# Fitting a nanobody to the hydrophobic strands of a helicase/nuclease

This site on ATP-dependent helicase/nuclease subunit A from Pseudomonadota poses a problem of mixed chemistry. Its strands display nonpolar side chains, while charged residues lie among them and in the adjoining loops. A binder must cover the former without stranding the latter away from water.

Target sequence: MTGALPGPSSVAINGRIDRLVVTPDRVLVIDYKTNRPAPDALDRVDPAYVLQAAVYVAVLKRLYPDRPVEAALVWTDGPKLMPIPQAMLDAALANS

Starting nanobody: QVQLQESGGGLVQPGGSLRLSCAASGLTFSDYIFGWFRQAPGKEREFVAMIIPGSGDTDYADSVKGRFTISRDNGKNTVYLQMDSLKPEDTAVYYCAAFDISGVGTTVGPIEASWGQGTQVTVSS

Predicted starting complex, target first:
Amino acid sequence: MTGALPGPSSVAINGRIDRLVVTPDRVLVIDYKTNRPAPDALDRVDPAYVLQAAVYVAVLKRLYPDRPVEAALVWTDGPKLMPIPQAMLDAALANS
Amino acid sequence: QVQLQESGGGLVQPGGSLRLSCAASGLTFSDYIFGWFRQAPGKEREFVAMIIPGSGDTDYADSVKGRFTISRDNGKNTVYLQMDSLKPEDTAVYYCAAFDISGVGTTVGPIEASWGQGTQVTVSS
């Protein structure tokens, strides 16, 4: 089957639900986190969350090779939206 | 300038319903995640619901699942919160929040929410 995904906007990996924004310009993976307190900065984020995002991005890049695939965390505490830089995603995969 | 205007709050009996509206202006509506948050007196602000652009997928706090429904109307640039089976513990000021996701791939650092002024919901017998 081709990688066309007109169906669900969420991807379930390891039993967690993520949200996808799919447009012609990019794919954005958004993951809601309910931790309290939310981290103040990217270097305080649990490395497991960064690795999870990195895996999602890697998989989605194969499904959507024609556009950027990006990730962000939404912390409900705050609230705040934290983009995860590609360099962090790459580092997480390299160390896994 | 991004502006968010909440309306629809009021006094309601337990078991009743209210529909909150958040009219958004000064933005490209499809570039934003919208959410509802609430703050009861003496408590910290807490998450209620969020909705993403495009698919319109939603997420909810456990305390409101099955009772509250967030939705968006792209034609009216408006986000709604339908609140059913209201309980006294739902009493709070309800705030609309919006996050610009258009710059995620290029933005360095966290993206701050835009906020409305809030609308009071009181559930009392």

However plausible they look, all structures and binding effects here are computed, not measured. Residues are numbered sequentially along each chain, not by an antibody scheme. Each variant is made from the parent sequence, meaning the best design so far.

## 1. I33T

Binder I33, in CDR1, rests against target I30. With I33T, binding is expected to decrease relative to the parent sequence, which is kept. Threonine only grazes I30, suggesting that a shorter, more polar side chain covers this nonpolar spot poorly.

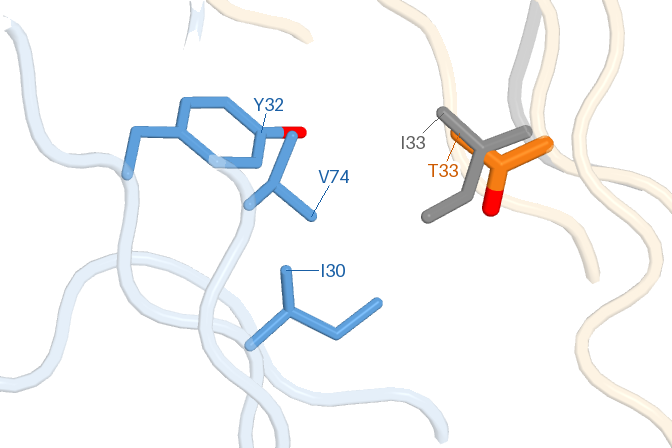
I33T near target I30, Y32 and V74, with the old side chain gray, the new one orange and target residues blue. These views use one predicted model apiece and draw its polar contacts as dashes; the text follows the consensus of the predictions, so the two can differ.

## 2. F99L

Binder F99, in CDR3, lies against target P79, K80 and L81. In the F99L variant, predicted binding is stronger, and this becomes the parent sequence. Leucine gives up L81, but binder M50 and A113 now reach target P79, and binder V104 reaches L81. Removing the bulky ring may let these neighbors settle closer.

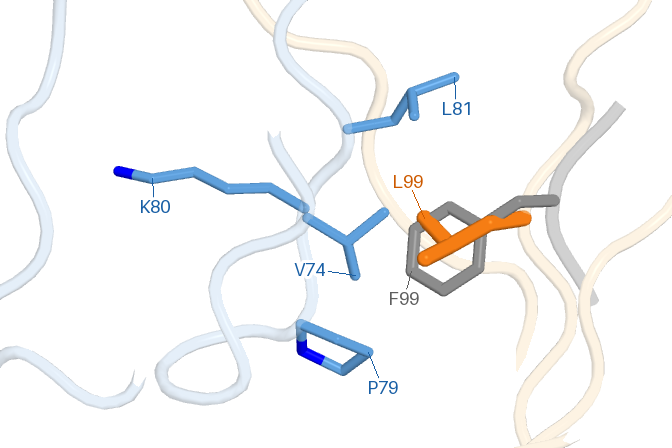
F99L beside target V74, P79, K80 and L81.

## 3. S55T/A113P

Binder S55, in CDR2, brushes target L20, while A113, in CDR3, contacts target P79. The binder bearing S55T/A113P is predicted to engage the target about as tightly as the parent sequence, so neither substitution is retained. T55 hydrogen-bonds to the L20 backbone and P113 keeps the P79 contact, with no evident net benefit.

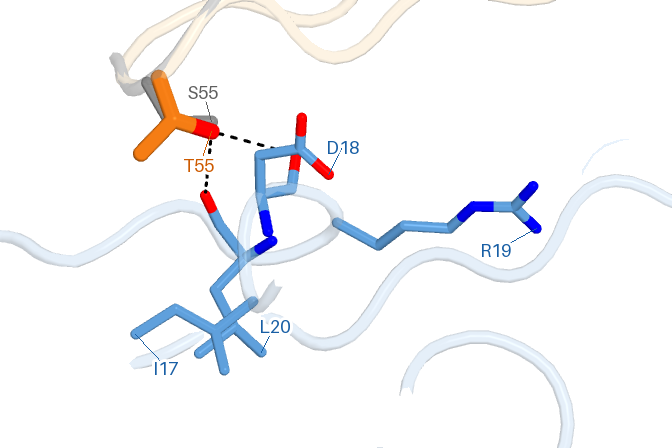
S55T beside target I17, D18, R19 and L20.

## 4. I101G

Binder I101, in CDR3, nestles among target V21, L28 and L81 and makes a backbone hydrogen bond to target R26. Once I101G is introduced, binding is expected to decrease, so isoleucine stays. Glycine preserves the hydrogen bond but loses the side-chain packing, which probably accounts for the decline.

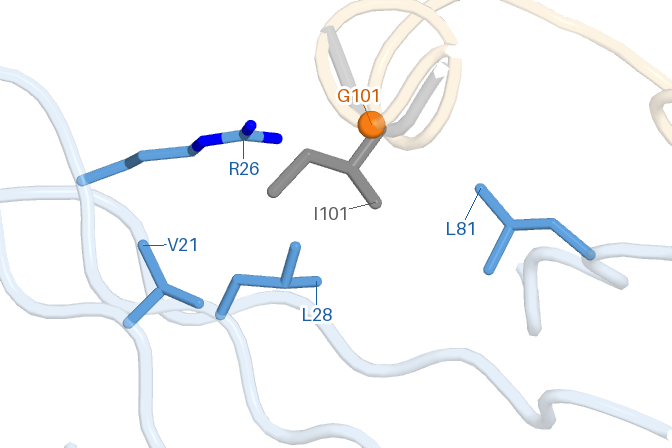
I101G among target V21, R26, L28 and L81.

## 5. S30D/L99W

Binder S30, in CDR1, has no stable target contact, whereas L99 touches target P79 and K80. In the S30D/L99W variant, modelled binding is weaker, and the pair is dropped. D30 also lacks a steady partner. W99 contacts P79 and L81, while binder M50, I101 and V104 lose contacts there. Crowding is plausible, though this variant cannot separate the substitutions.

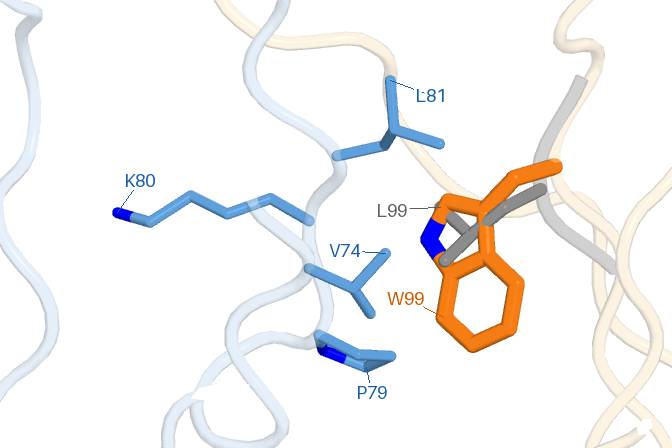
L99W beside target V74, P79, K80 and L81.

## 6. T107S

Binder T107, in CDR3, only skims target P83. The binder bearing T107S is predicted to hold the target about as tightly as the parent sequence, which stands. Serine skims P83 too, so the missing methyl group seems to contribute little.

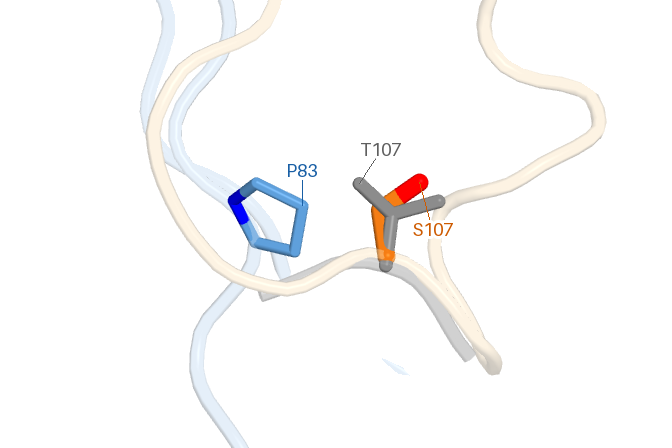
T107S near target P83.

## 7. I33Q

Binder I33 sits against the hydrocarbon side chain of target I30. With I33Q, binding is expected to fall sharply, and isoleucine is kept. No reliable bound arrangement emerges, so the new contacts are unknown. As with threonine, the result suggests that polarity is unwelcome here.

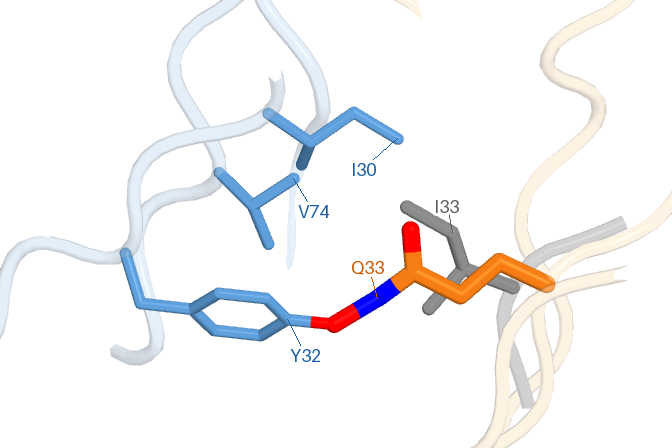
I33Q near target I30, Y32 and V74.

## 8. I111V

Binder I111, in CDR3, touches target L81 and P83, and its backbone hydrogen-bonds to that of L81. In the I111V variant, computed binding is about as strong as in the parent sequence, which is retained. Valine loses P83 but keeps both interactions with L81, so isoleucine's extra reach appears dispensable.

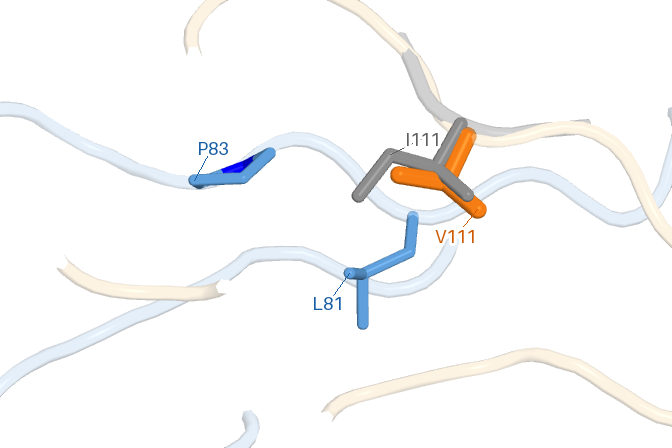
I111V beside target L81 and P83.

## 9. G105M/E112L

In the binder's CDR3, G105 grazes target E70, and E112 grazes target P79 and K80. The binder bearing G105M/E112L is predicted to engage less tightly and is set aside. M105 lies against target P68 and E70, while L112 remains peripheral. Binder M50 loses P79 and binder V104 loses target L81, perhaps trading central packing for contact at the rim. Neither substitution can be blamed alone.

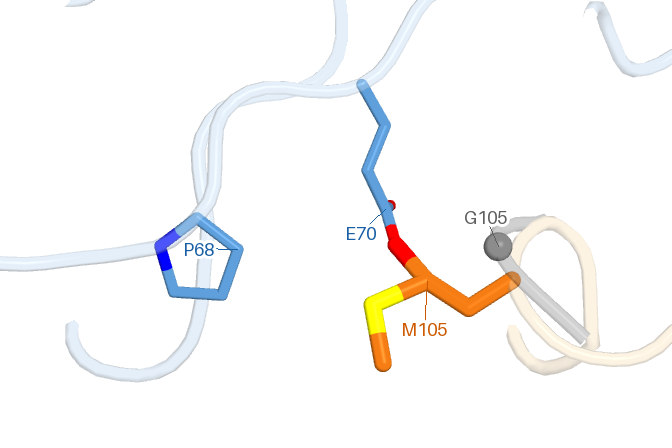
G105M beside target P68 and E70.

## 10. I111P

Binder I111 pairs its backbone with target L81 and rests its side chain on L81 and P83. Under I111P, binding is expected to decrease, leaving the parent sequence unchanged. Proline still touches L81, but the hydrogen bond disappears. Since valine is tolerated, proline's rigid ring and lack of an amide hydrogen are the likely causes.

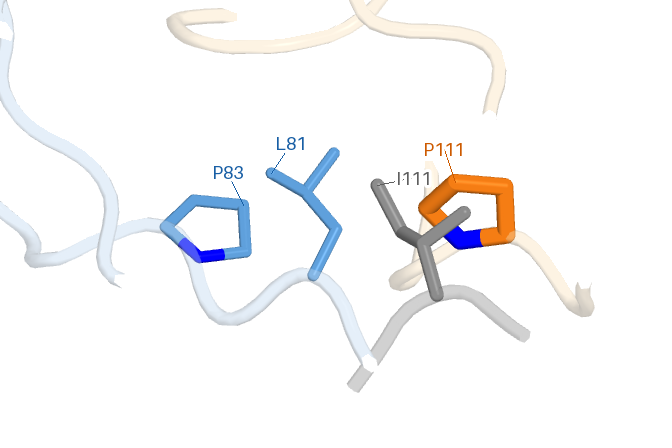
I111P beside target L81 and P83.

## 11. D59I

Binder D59, in CDR2, forms a salt bridge with target R19 and touches target Y32. In the D59I variant, predicted binding is stronger, making it the parent sequence. Isoleucine forfeits the salt bridge but stays on Y32, which binder I52 now contacts too. Nonpolar cover for the aromatic ring may be worth more than an ion pair that competes with water.

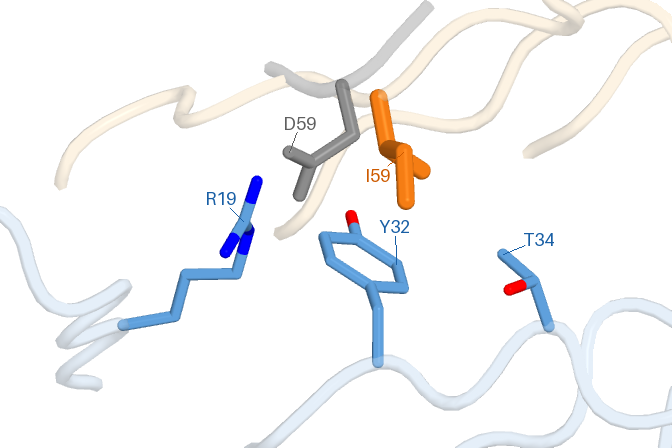
D59I near target R19, Y32 and T34.

## 12. L99W

Binder L99, against target P79 and K80, now changes alone. The binder bearing L99W is predicted to engage less tightly, so leucine stays. Tryptophan contacts P79 and L81, but binder M50 and A113 lose the former and binder I101 loses the latter. This supports the idea that bulk here props neighboring residues away from the target.

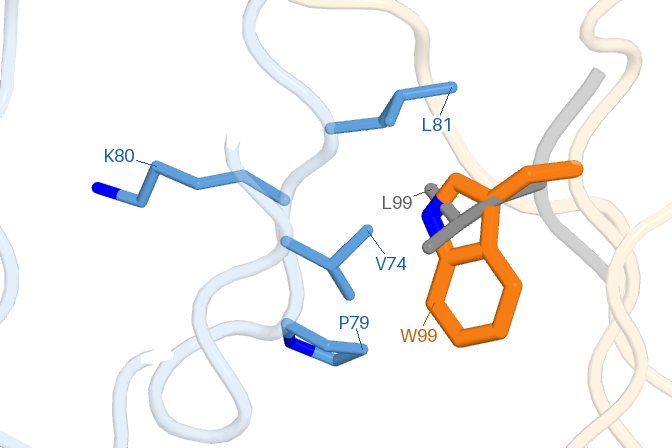
L99W near target V74, P79, K80 and L81.

## 13. I59D/L99W

Binder I59 covers target Y32, and binder L99 meets target P79 and K80. With I59D/L99W, binding is expected to drop steeply, and neither substitution is kept. D59 regains the salt bridge to target R19 and W99 adds target L81, yet binder I52 loses Y32, and binder M50 and A113 lose P79. Two individually unfavorable residues appear to compound each other.

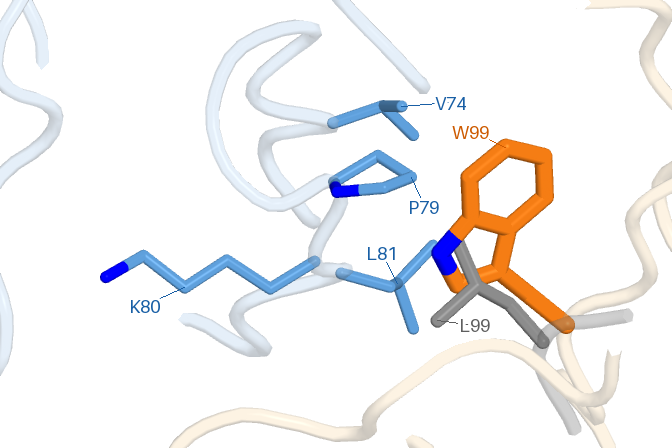
L99W alongside target V74, P79, K80 and L81.

## 14. F29I/I59D

Binder F29, in CDR1, makes no lasting target contact, while I59 lies on target Y32. In the F29I/I59D variant, modelled binding is far weaker, so the parent sequence stands. D59 touches Y32 without recovering its salt bridge, and binder I52 leaves that ring. The reversion probably explains part of the loss. F29I might disturb the loop's shape, but the contacts do not show this.

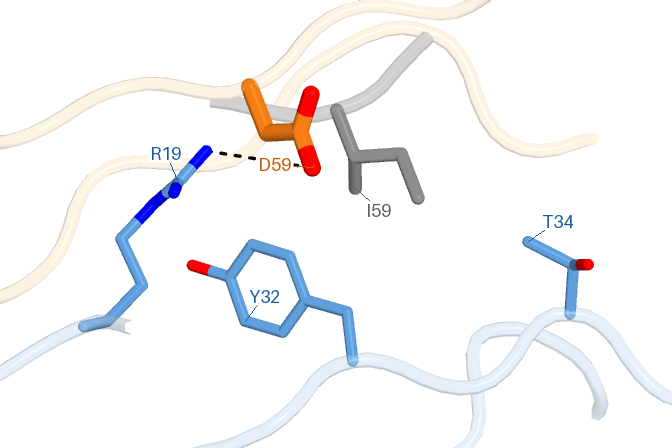
I59D near target R19, Y32 and T34.

## 15. T58P/L99T

Binder T58, in CDR2, makes a backbone hydrogen bond to target R19, and binder L99 contacts target P79 and K80. The binder bearing T58P/L99T is predicted to engage more tightly and becomes the parent sequence. P58 loses the hydrogen bond and only brushes target Y32, while T99 rests on target L81. Binder I33 gains target V74, and binder P110 gains target D40 and K80. A stiffer CDR2 or a smaller residue 99 could improve the seating, but neither effect is isolated.

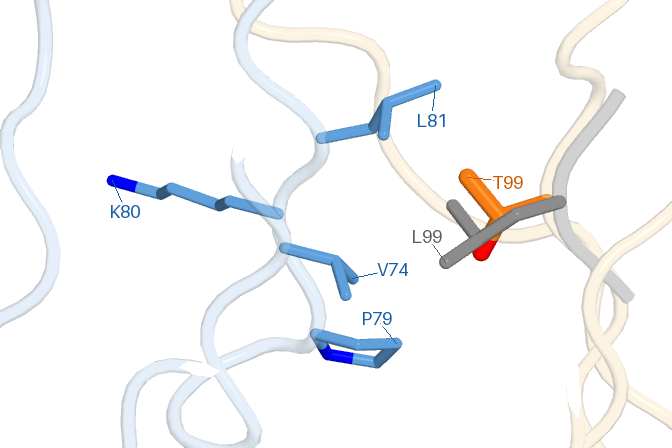
L99T beside target V74, P79, K80 and L81.

## 16. M50R/I52L

In the binder's CDR2, M50 spans target Y32, V74, T76 and P79. Binder I52 contacts target R19, I30 and Y32, with a backbone hydrogen bond to Y32. Once M50R/I52L is introduced, binding is expected to decrease greatly, and the pair is discarded. R50 retains only Y32, while L52 exchanges Y32 for target V21. Burying a charge in a largely nonpolar patch is a plausible cause, although the altered branching at 52 may contribute.

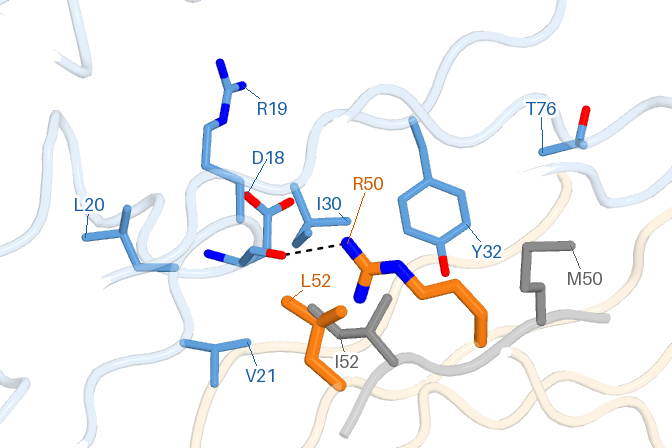
M50R and I52L amid target residues including R19, V21, I30, Y32 and T76.

## 17. M50L

Binder M50, reaching from target Y32 to V74, T76 and P79, now changes alone. In the M50L variant, computed binding is weaker, so methionine remains. Leucine keeps Y32 and T76 but misses V74 and P79. Hydrophobicity apparently needs to come with the reach of a flexible, unbranched chain.

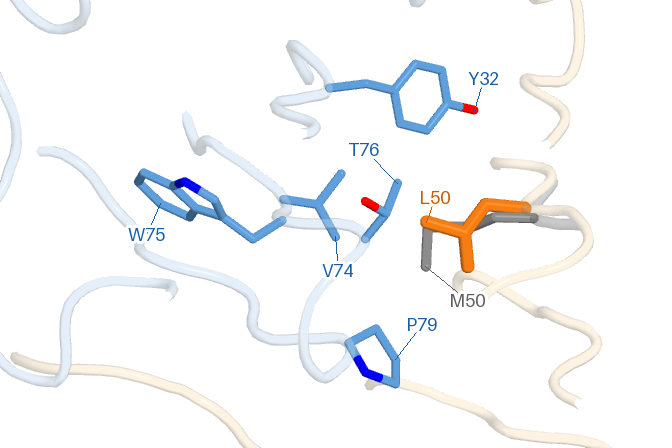
M50L among target Y32, V74, W75, T76 and P79.

## 18. P110S

Binder P110, in CDR3, fits against target D40, K80 and M82. The binder bearing P110S is predicted to engage less tightly, and proline is kept. Serine holds only K80, suggesting that the ring supplies useful packing surface and perhaps steadies the loop.

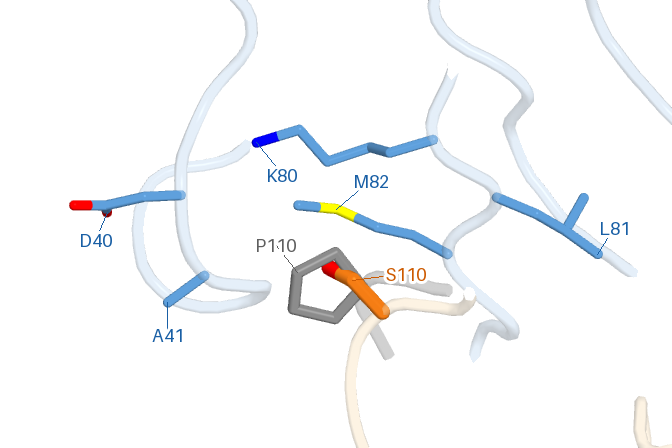
P110S near target D40, A41, K80, L81 and M82.

## What this target wants from a binder

The best design carries T58P/D59I/F99T, with position 99 passing through leucine, and is predicted to bind far better than the starting nanobody.

Final sequence: QVQLQESGGGLVQPGGSLRLSCAASGLTFSDYIFGWFRQAPGKEREFVAMIIPGSGDPIYADSVKGRFTISRDNGKNTVYLQMDSLKPEDTAVYYCAATDISGVGTTVGPIEASWGQGTQVTVSS

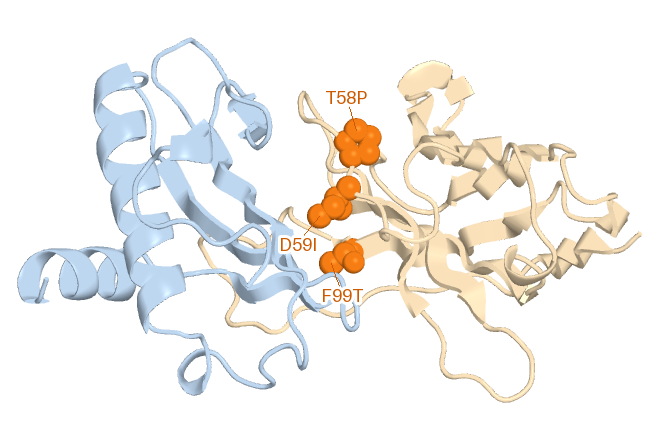
The final complex, with the target pale blue, the binder pale orange and side chains that differ from the start as orange spheres.

The predictions favor nonpolar cover over target I30, Y32 and V74, supplied by isoleucines at binder positions 33, 52 and 59 and a methionine at 50 long enough to reach target P79. In CDR3, they favor isoleucine at 101 against target V21, L28 and L81, proline at 110, and isoleucine or valine at 111 with its backbone paired to L81. Binder position 99 fares better with a modest side chain, either leucine or, together with proline at 58, threonine. The binder's framework adds contacts that no variant tests: F37 and W115 on target P79, F47 on target T76, and a salt bridge from E44 to target R36.

On the binder, the predictions argue against polar residues at 33, aspartate at 59, large aromatics at 99, shortened reach at 50 or 101, serine at 110 and proline at 111. A charge at 50 is also suspect. Overall, they favor side chains that let their neighbors pack closely, even at the price of an individual salt bridge or hydrogen bond.